Design review of a minibinder against a Rhizobiaceae glycosyl transferase

The target is a glycosyl transferase from Rhizobiaceae, possibly a single domain of the enzyme. The site covers two helical stretches, a short piece of strand and the loops around them. All structures and binding outcomes here come from computation, and nothing has been measured.

Target sequence: MLTVILQNRDAEAGLAYTLAGLVPGAVEGLVSDVMVLDQGSRDQSRAVADAAGARFLEVWTLQQALAEARGSWVLFLEAGARPMGRWIEDVAEHMALRGGTARFTRSRLHRRNLLDRLLRRGSPLALGLLLPIATARAEARDETPEAFAARLSARRSLACELVPAGILKD

Starting binder, 76 residues: MNKKAKKLLKKVLKELKKEGFSKEQLDKAAEEAKKSLDSKIPSLVIFGALIELADGMSRKKFYKIYKKHQEEVKKS

The predicted pose of the binder on its target:
């Protein structure tokens, strides 16, 4: 089972978009729970998370979030990101094969956009981060998911693509 | 299966009908939501099924309607 942990700040529209994109994962029984680690939002982010049944945390540590996760694997995403294609099957296969720490492939449809080029230099979470919960708990410090992802340099790639956060317009 | 989730869905759809959505739009959303009301996150499934209707109204208004009925269902 997979726990999805979302990093969010003032991104209520992007958060809604990501949560909607996770619905098939909940339908198929892959996603067991969703947590939103909020970095001081003043928009409708809490209302969005509450409506979707995601746990919204305003005061948190990464270790606390991982201790409360219900899944045996964890997927870190930024609010606004969207897994594409056969991501449910690809993630489930990777988990079954015990493939270790992985990231998504960057969306081909958004690589040629000038804005997409600018966003390539953004977050260490731009391609997500998928790993076993035991590994995440062993490696986590008092840090953001973004900082955590930056430290985990060894990577495998899922065949499925991710549209990174920040591509969305109002 | 999930009694509170079914009640929530019914209440939200009833209020959305008052907002002018067609029977066809509401029936489609209801059918989509019913596929997985027994999921581990039934609120997410309902949210996903109804968020497309939010394009026809203010998202702030949609969240307000949804939260109102979510709270009412918890109290009953």
């Amino acid at each position: 089972m997979l726990t999805v942990i979302l990093q969010n700040r003032d991104a209520e529209a992007g958060l809604a978009y990501t949560l909607a994109g996770l619905v098939p994962g909940a339908v198929e029984g892959l996603v067991s729970d969703v947590m939103v680690l909020d970095q001081g939002s003043r928009d409708q982010s809490r209302a969005v998370a509450d409506a979707a049944g995601a746990r919204f945390l305003e005061v948190w540590t990464l270790q606390q979030a991982l201790a409360e996760a219900r899944g045996s694997w964890v997927l870190f995403l930024e609010a606004g990101a969207r897994p594409m294609g056969r991501w449910i099957e690809d993630v489930a296969e990777h988990m079954a094969l015990r493939g270790g720490t992985a990231r998504f492939t960057r969306s081909r449809l958004h690589r040629r956009n000038l804005l997409d080029r600018l966003l390539r230099r953004g977050s260490p979470l731009a391609l997500g981060l998928l790993l076993p919960i035991a590994t995440a708990r062993a490696e986590a410090r008092d840090e953001t998911p973004e900082a955590f992802a930056a430290r985990l340099s060894a990577r495998r790639s899922l065949a499925c693509e991710l549209v990174p956060a920040g591509i969305l317009k109002d | 299966m999930n009694k509170k989730a079914k009640k929530l869905l019914k209440k939200v759809l009833k209020e959305l009908k008052k907002e002018g959505f067609s029977k066809e739009q509401l029936d489609k959303a209801a059918e989509e939501a019913k596929k997985s009301l027994d999921s581990k996150i039934p609120s997410l499934v309902i949210f996903g099924a109804l968020i497309e209707l939010a394009d026809g109204m203010s998202r702030k208004k949609f969240y307000k309607i949804y939260k109102k009925h979510q709270e009412e269902v918890k109290k009953s």

Trial 1 makes S43D in the binder's third helix. The starting design has no reliable placement on the target, so the serine has no known partner. The variant is predicted to bind more tightly and becomes the working design. D43 lies against target G53, a modest contact that does not explain the gain. Aspartate often stabilizes the start of a helix, so the benefit may lie within the binder.

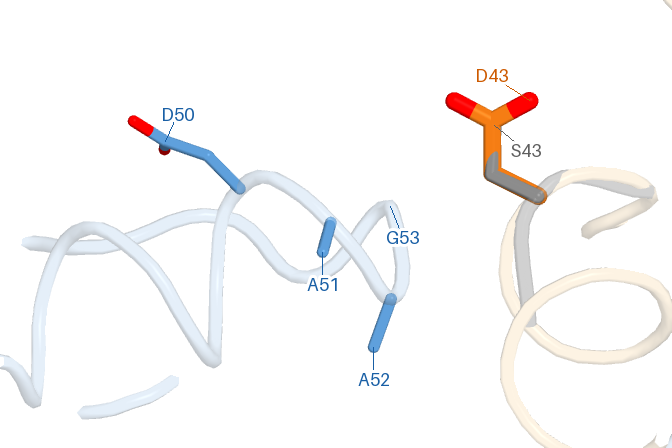
S43D beside target D50 to G53, with the old side chain gray, the new one orange and target residues blue, as in all close-ups. The close-ups each come from a single predicted structure, whose polar contacts are dashed; the text goes by what most predictions agree on, which may be fewer bonds.

Trial 2 tries Y63I in the binder's fourth helix, where the tyrosine rests on target A47 and V48. Predicted binding is essentially unchanged, and the tyrosine stays. Isoleucine reaches the same residues, while binder R59 gains a salt bridge to target E12 and touches A13, and binder K67 meets target A47. A branched hydrocarbon appears to serve here, though those added contacts may be compensating for the missing ring.

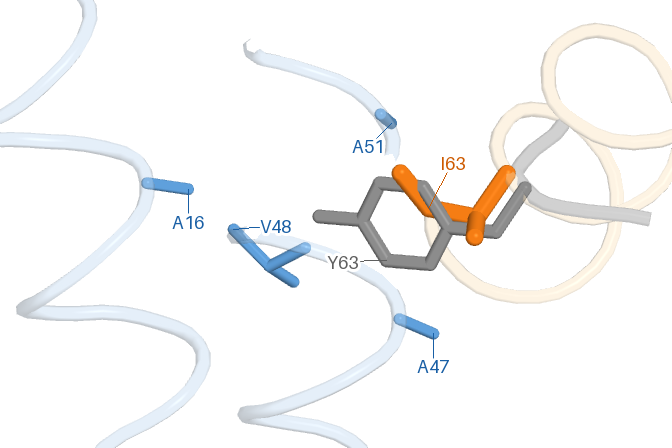
Y63I with target A16, A47, V48 and A51.

Trial 3 replaces the same tyrosine over target A47 and V48 through Y63N. This variant is predicted to bind far more weakly. It no longer settles in a dependable position, probably because a short polar amide covers those nonpolar side chains poorly.

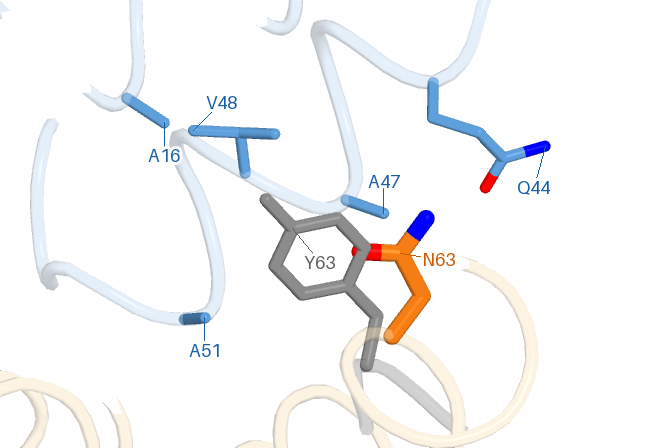
Y63N laid onto the working design's pose, with target A16, Q44, A47, V48 and A51.

Trial 4 introduces L44H in the third helix. The leucine contacts target L19, V23 and A52, and its backbone forms a hydrogen bond with that of A52. Much weaker binding is predicted, and the binder's placement becomes uncertain. The likely cost is putting a polar ring among hydrocarbon side chains that offer it no hydrogen-bonding partner.

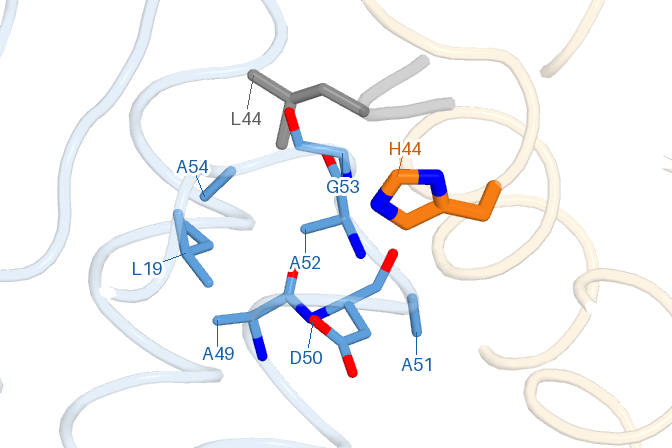
L44H laid onto the working design's pose, with target L19 and A49 to A54.

Trial 5 makes K67L in the fourth helix, replacing a lysine that has no lasting contact with the target. The design is predicted to bind far more tightly, and L67 is carried forward. The leucine sits against target A47, D50 and A51, while binder D43 slips back from target G53. Leucine probably covers the alanines' exposed methyl groups better than a flexible, charged lysine can, even with an acidic residue next to them.

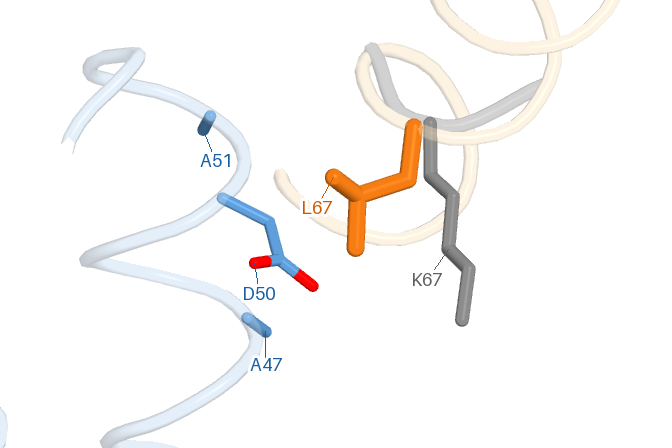
K67L with target A47, D50 and A51.

Trial 6 tests Y63T, again removing the ring from target A47 and V48. The prediction is for much weaker binding. Threonine reaches only A47. Binder F47 also loses target A16, and binder Y66 loses its hydrogen bond to the backbone of target A51, although binder V45 and R59 pick up target V27 and A13. Threonine is branched like isoleucine but smaller and more polar, which suggests that this position needs more nonpolar bulk.

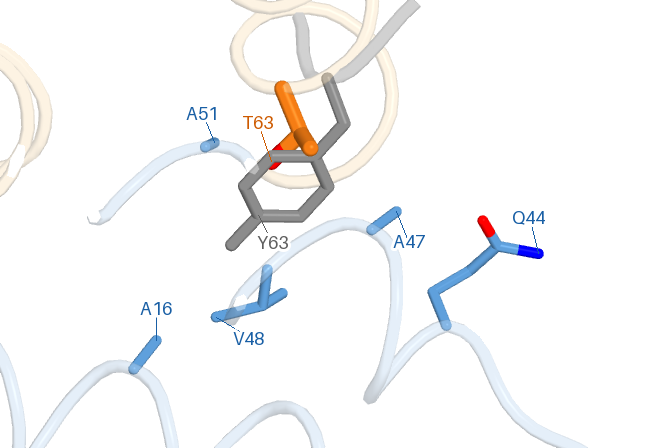
Y63T with target A16, Q44, A47, V48 and A51.

Trial 7 combines D43Q/L44F/Y63H. Beforehand, D43 only grazes target A51, A52 and G53, L44 nestles among target L19, L22, V23 and A52, and Y63 covers target A47 and V48. Together the mutations are predicted to bind far more weakly, with no trustworthy placement. Phenylalanine may crowd the leucine's space and histidine may be too polar at 63, but the loss cannot be assigned to any one mutation.

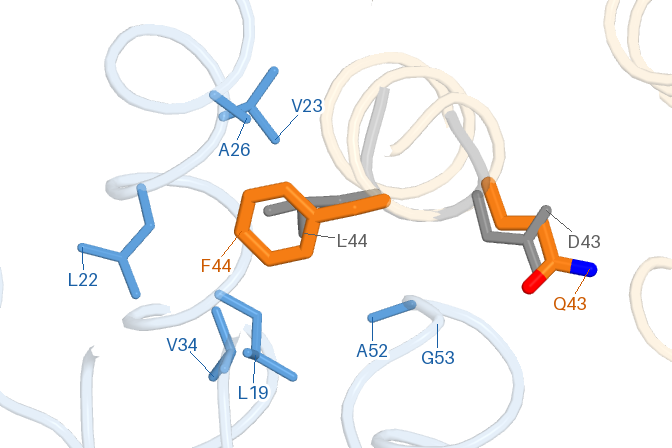
L44F and D43Q with target L19, L22, V23, A26, V34, A52 and G53.

Trial 8 makes F47M in the third helix. The phenylalanine spans both target helices, touching A16 and L19 on one and V48, A51 and A52 on the other. Predicted binding falls sharply. Methionine keeps only A51 and A52, and binder Y63 newly touches target A51. Both side chains are hydrophobic, so shape probably matters: the broad, rigid ring bridges the helices where a slender chain does not.

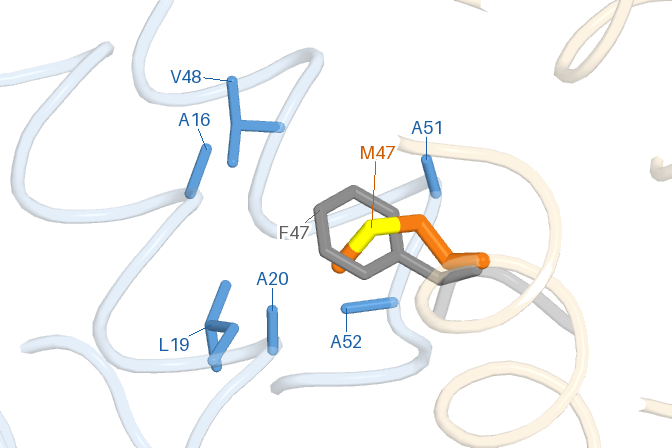
F47M with target A16, L19, A20, V48, A51 and A52.

Trial 9, Y63F, removes just the hydroxyl from the ring lying on target A47 and V48. The variant is predicted to bind more weakly, so the working design stands. Phenylalanine keeps both contacts and adds target A51, and the tyrosine had no hydrogen bond to the target to lose. The contacts do not account for this result.

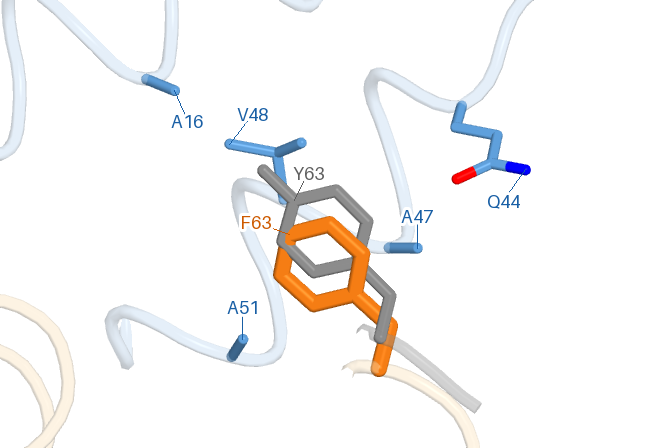
Y63F with target A16, Q44, A47, V48 and A51.

Trial 10 applies D43F/L44W/Y63V. These replace the aspartate skimming target A51 to G53, the leucine among target L19, L22, V23 and A52, and the tyrosine on target A47 and V48. The combination is predicted to bind much more weakly. W44 reaches target A26 and hydrogen-bonds to the backbone of L19, but the backbone bond to A52 is gone. F43 hardly meets the target, and V63 retains only target V48. The binder shifts, gaining a salt bridge from its E52 to target R82 while its S39, K40 and I41 lose target A26, M1 and V31, respectively. The large indole may displace it, though the mutations are not tested separately.

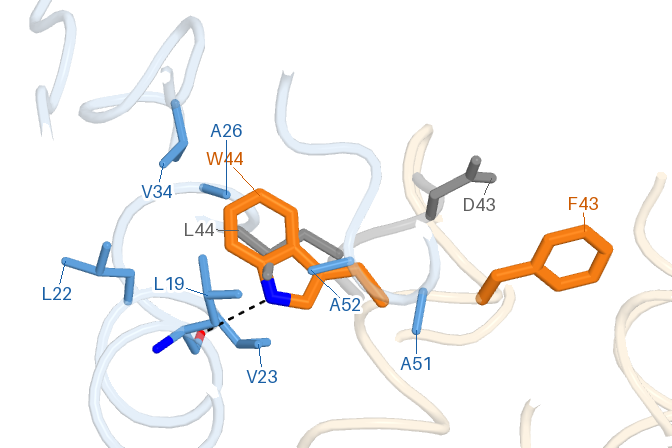
L44W and D43F with target L19, L22, V23, A26, V34, A51 and A52.

Trial 11 brings together S36W/L44Q/Y63L. S36, in the second helix, touches target V27, while L44 and Y63 occupy their nonpolar patches around target L19 and V48. A large drop in binding is predicted. W36 still touches only V27, the new glutamine lies by target A52 and G53, and L63 keeps only V48. The binder moves, with the same salt bridge gained and the same loop-region contacts lost as in trial 10, and its I41 now meets target A26. Leaving target L19, L22 and V23 without their leucine is a plausible cause, in line with L44H, but the other mutations may contribute.

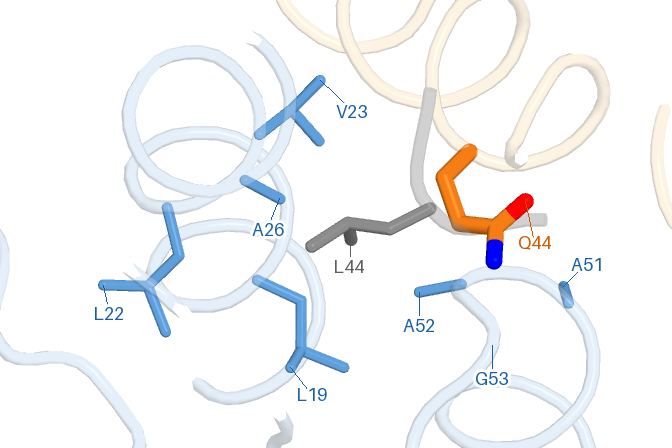
L44Q with target L19, L22, V23, A26, A51, A52 and G53.

Trial 12 makes K40F/I41W/K60D. In the loop before the third helix, K40 touches target M1 and I41 lies along target V31, S32 and D33. K60, in the fourth helix, just brushes target Q44. This set is predicted to bind more tightly and becomes the working design. F40 meets target A26. W41 contacts target A26, D33, V34 and G53 and hydrogen-bonds to the backbone at A52 and G53. D60 hydrogen-bonds to target Q44, despite sitting near the similarly charged E12.

Elsewhere, binder I51 gains target A16 and binder D55 bonds to target Y17. Binder S39 loses its bond to target A26, and L44 gives up side-chain contact with target L22 and A52. Tryptophan's mix of broad surface and a hydrogen-bond donor seems well suited to this spot, but the gain belongs to the whole set.

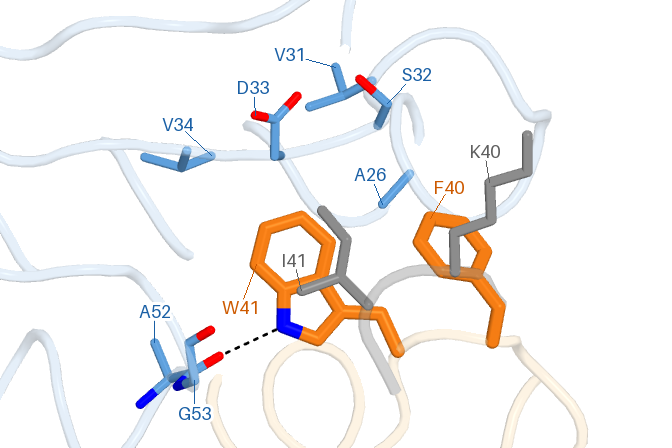
I41W and K40F with target A26, V31 to V34, A52 and G53.

Trial 13 tries R59K in the fourth helix, where the arginine makes glancing contact with target E12, A16 and Y17. Predicted binding stays about level, and the arginine is retained. Lysine finds no consistent partner. Binder F40 and D55 lose target A26 and Y17, while binder D60 moves away from target E12 and Y63 gains target A51. These changes may offset one another, and position 59 seems peripheral.

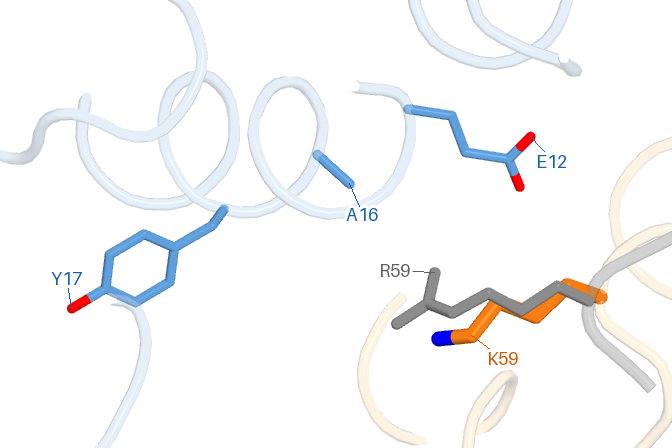
R59K with target E12, A16 and Y17.

Trial 14 introduces G48P within the third helix, where the glycine lightly touches target A20 and V23. The design is predicted to bind far more weakly. Proline presses against both residues and binder Y63 gains a hydrogen bond to target E12, but binder F47 and I51 lose target A16, and D55 loses target Y17. Proline lacks the backbone NH that a helix needs and adds bulk at a close approach, so it probably distorts the helix or lifts it away.

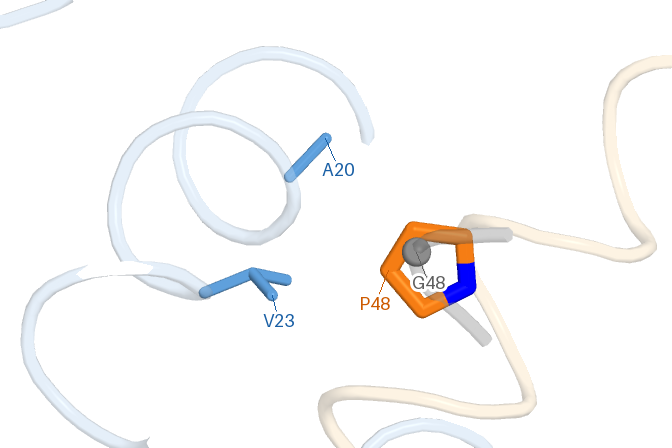
G48P with target A20 and V23.

Trial 15 combines L44I/D60N/Y63F. L44 contacts target L19 and V23, D60 bonds to target Q44 near E12, and Y63 rests on target Q44, A47 and V48. The variant is predicted to bind about as tightly as the working design, and is not adopted. I44 keeps V23 and the backbone bond to target A52 but loses L19. N60 preserves the bond to Q44 without the charge repulsion, and F63 exchanges Q44 for target A51. Binder F40 and D55 lose their contacts with target A26 and Y17. Since Y63F alone lowered predicted binding in an earlier design, gains and losses may be cancelling here.

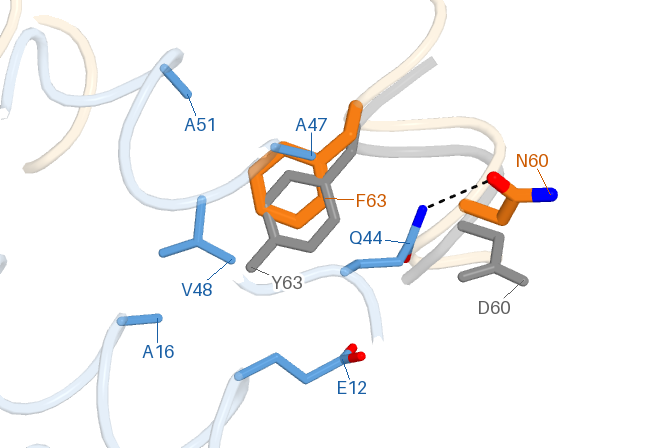
Y63F and D60N with target E12, A16, Q44, A47, V48 and A51.

The best design overall comes from trial 12 and carries K40F/I41W/S43D/K60D/K67L. It is predicted to bind far more tightly than the start, with a confidently modelled interface.

Final binder: MNKKAKKLLKKVLKELKKEGFSKEQLDKAAEEAKKSLDSFWPDLVIFGALIELADGMSRDKFYKIYLKHQEEVKKS

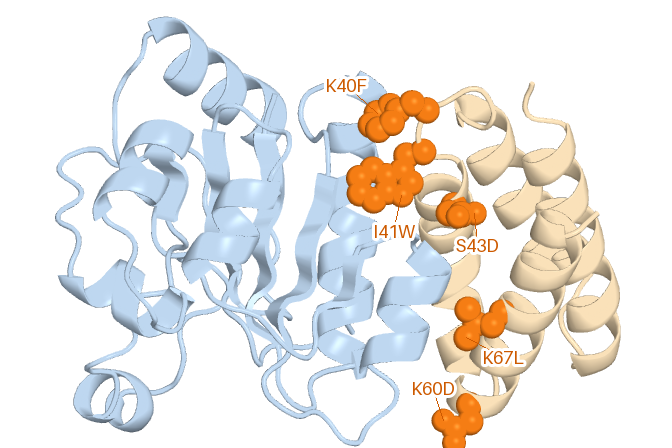
The whole final complex, with the target pale blue, the binder pale orange and side chains that differ from the start as orange spheres.

The predictions favor a binder that covers the small nonpolar side chains of the two target helices. Binder position 47 prefers phenylalanine to methionine for bridging them, position 44 suits a medium aliphatic residue against target L19 and V23, and position 67 favors leucine over lysine against target A47, D50 and A51. Position 63 needs nonpolar bulk over target A47 and V48: tyrosine is the safest choice, isoleucine matched it in an early design, and phenylalanine alone fell short.

Around this core, the predictions support aspartate at binder position 43 and, as a group, F40, W41 and D60. The model also shows hydrogen bonds from binder W41, L44, Y66 and Q70 to the target backbone between D50 and G53, and a salt bridge from binder E52 to target K169, though none of these is tested in isolation. The changes to avoid are polar residues at binder position 44, small polar residues at 63 and proline at 48. Large aromatics at 44 are also suspect, on evidence from combined mutations only.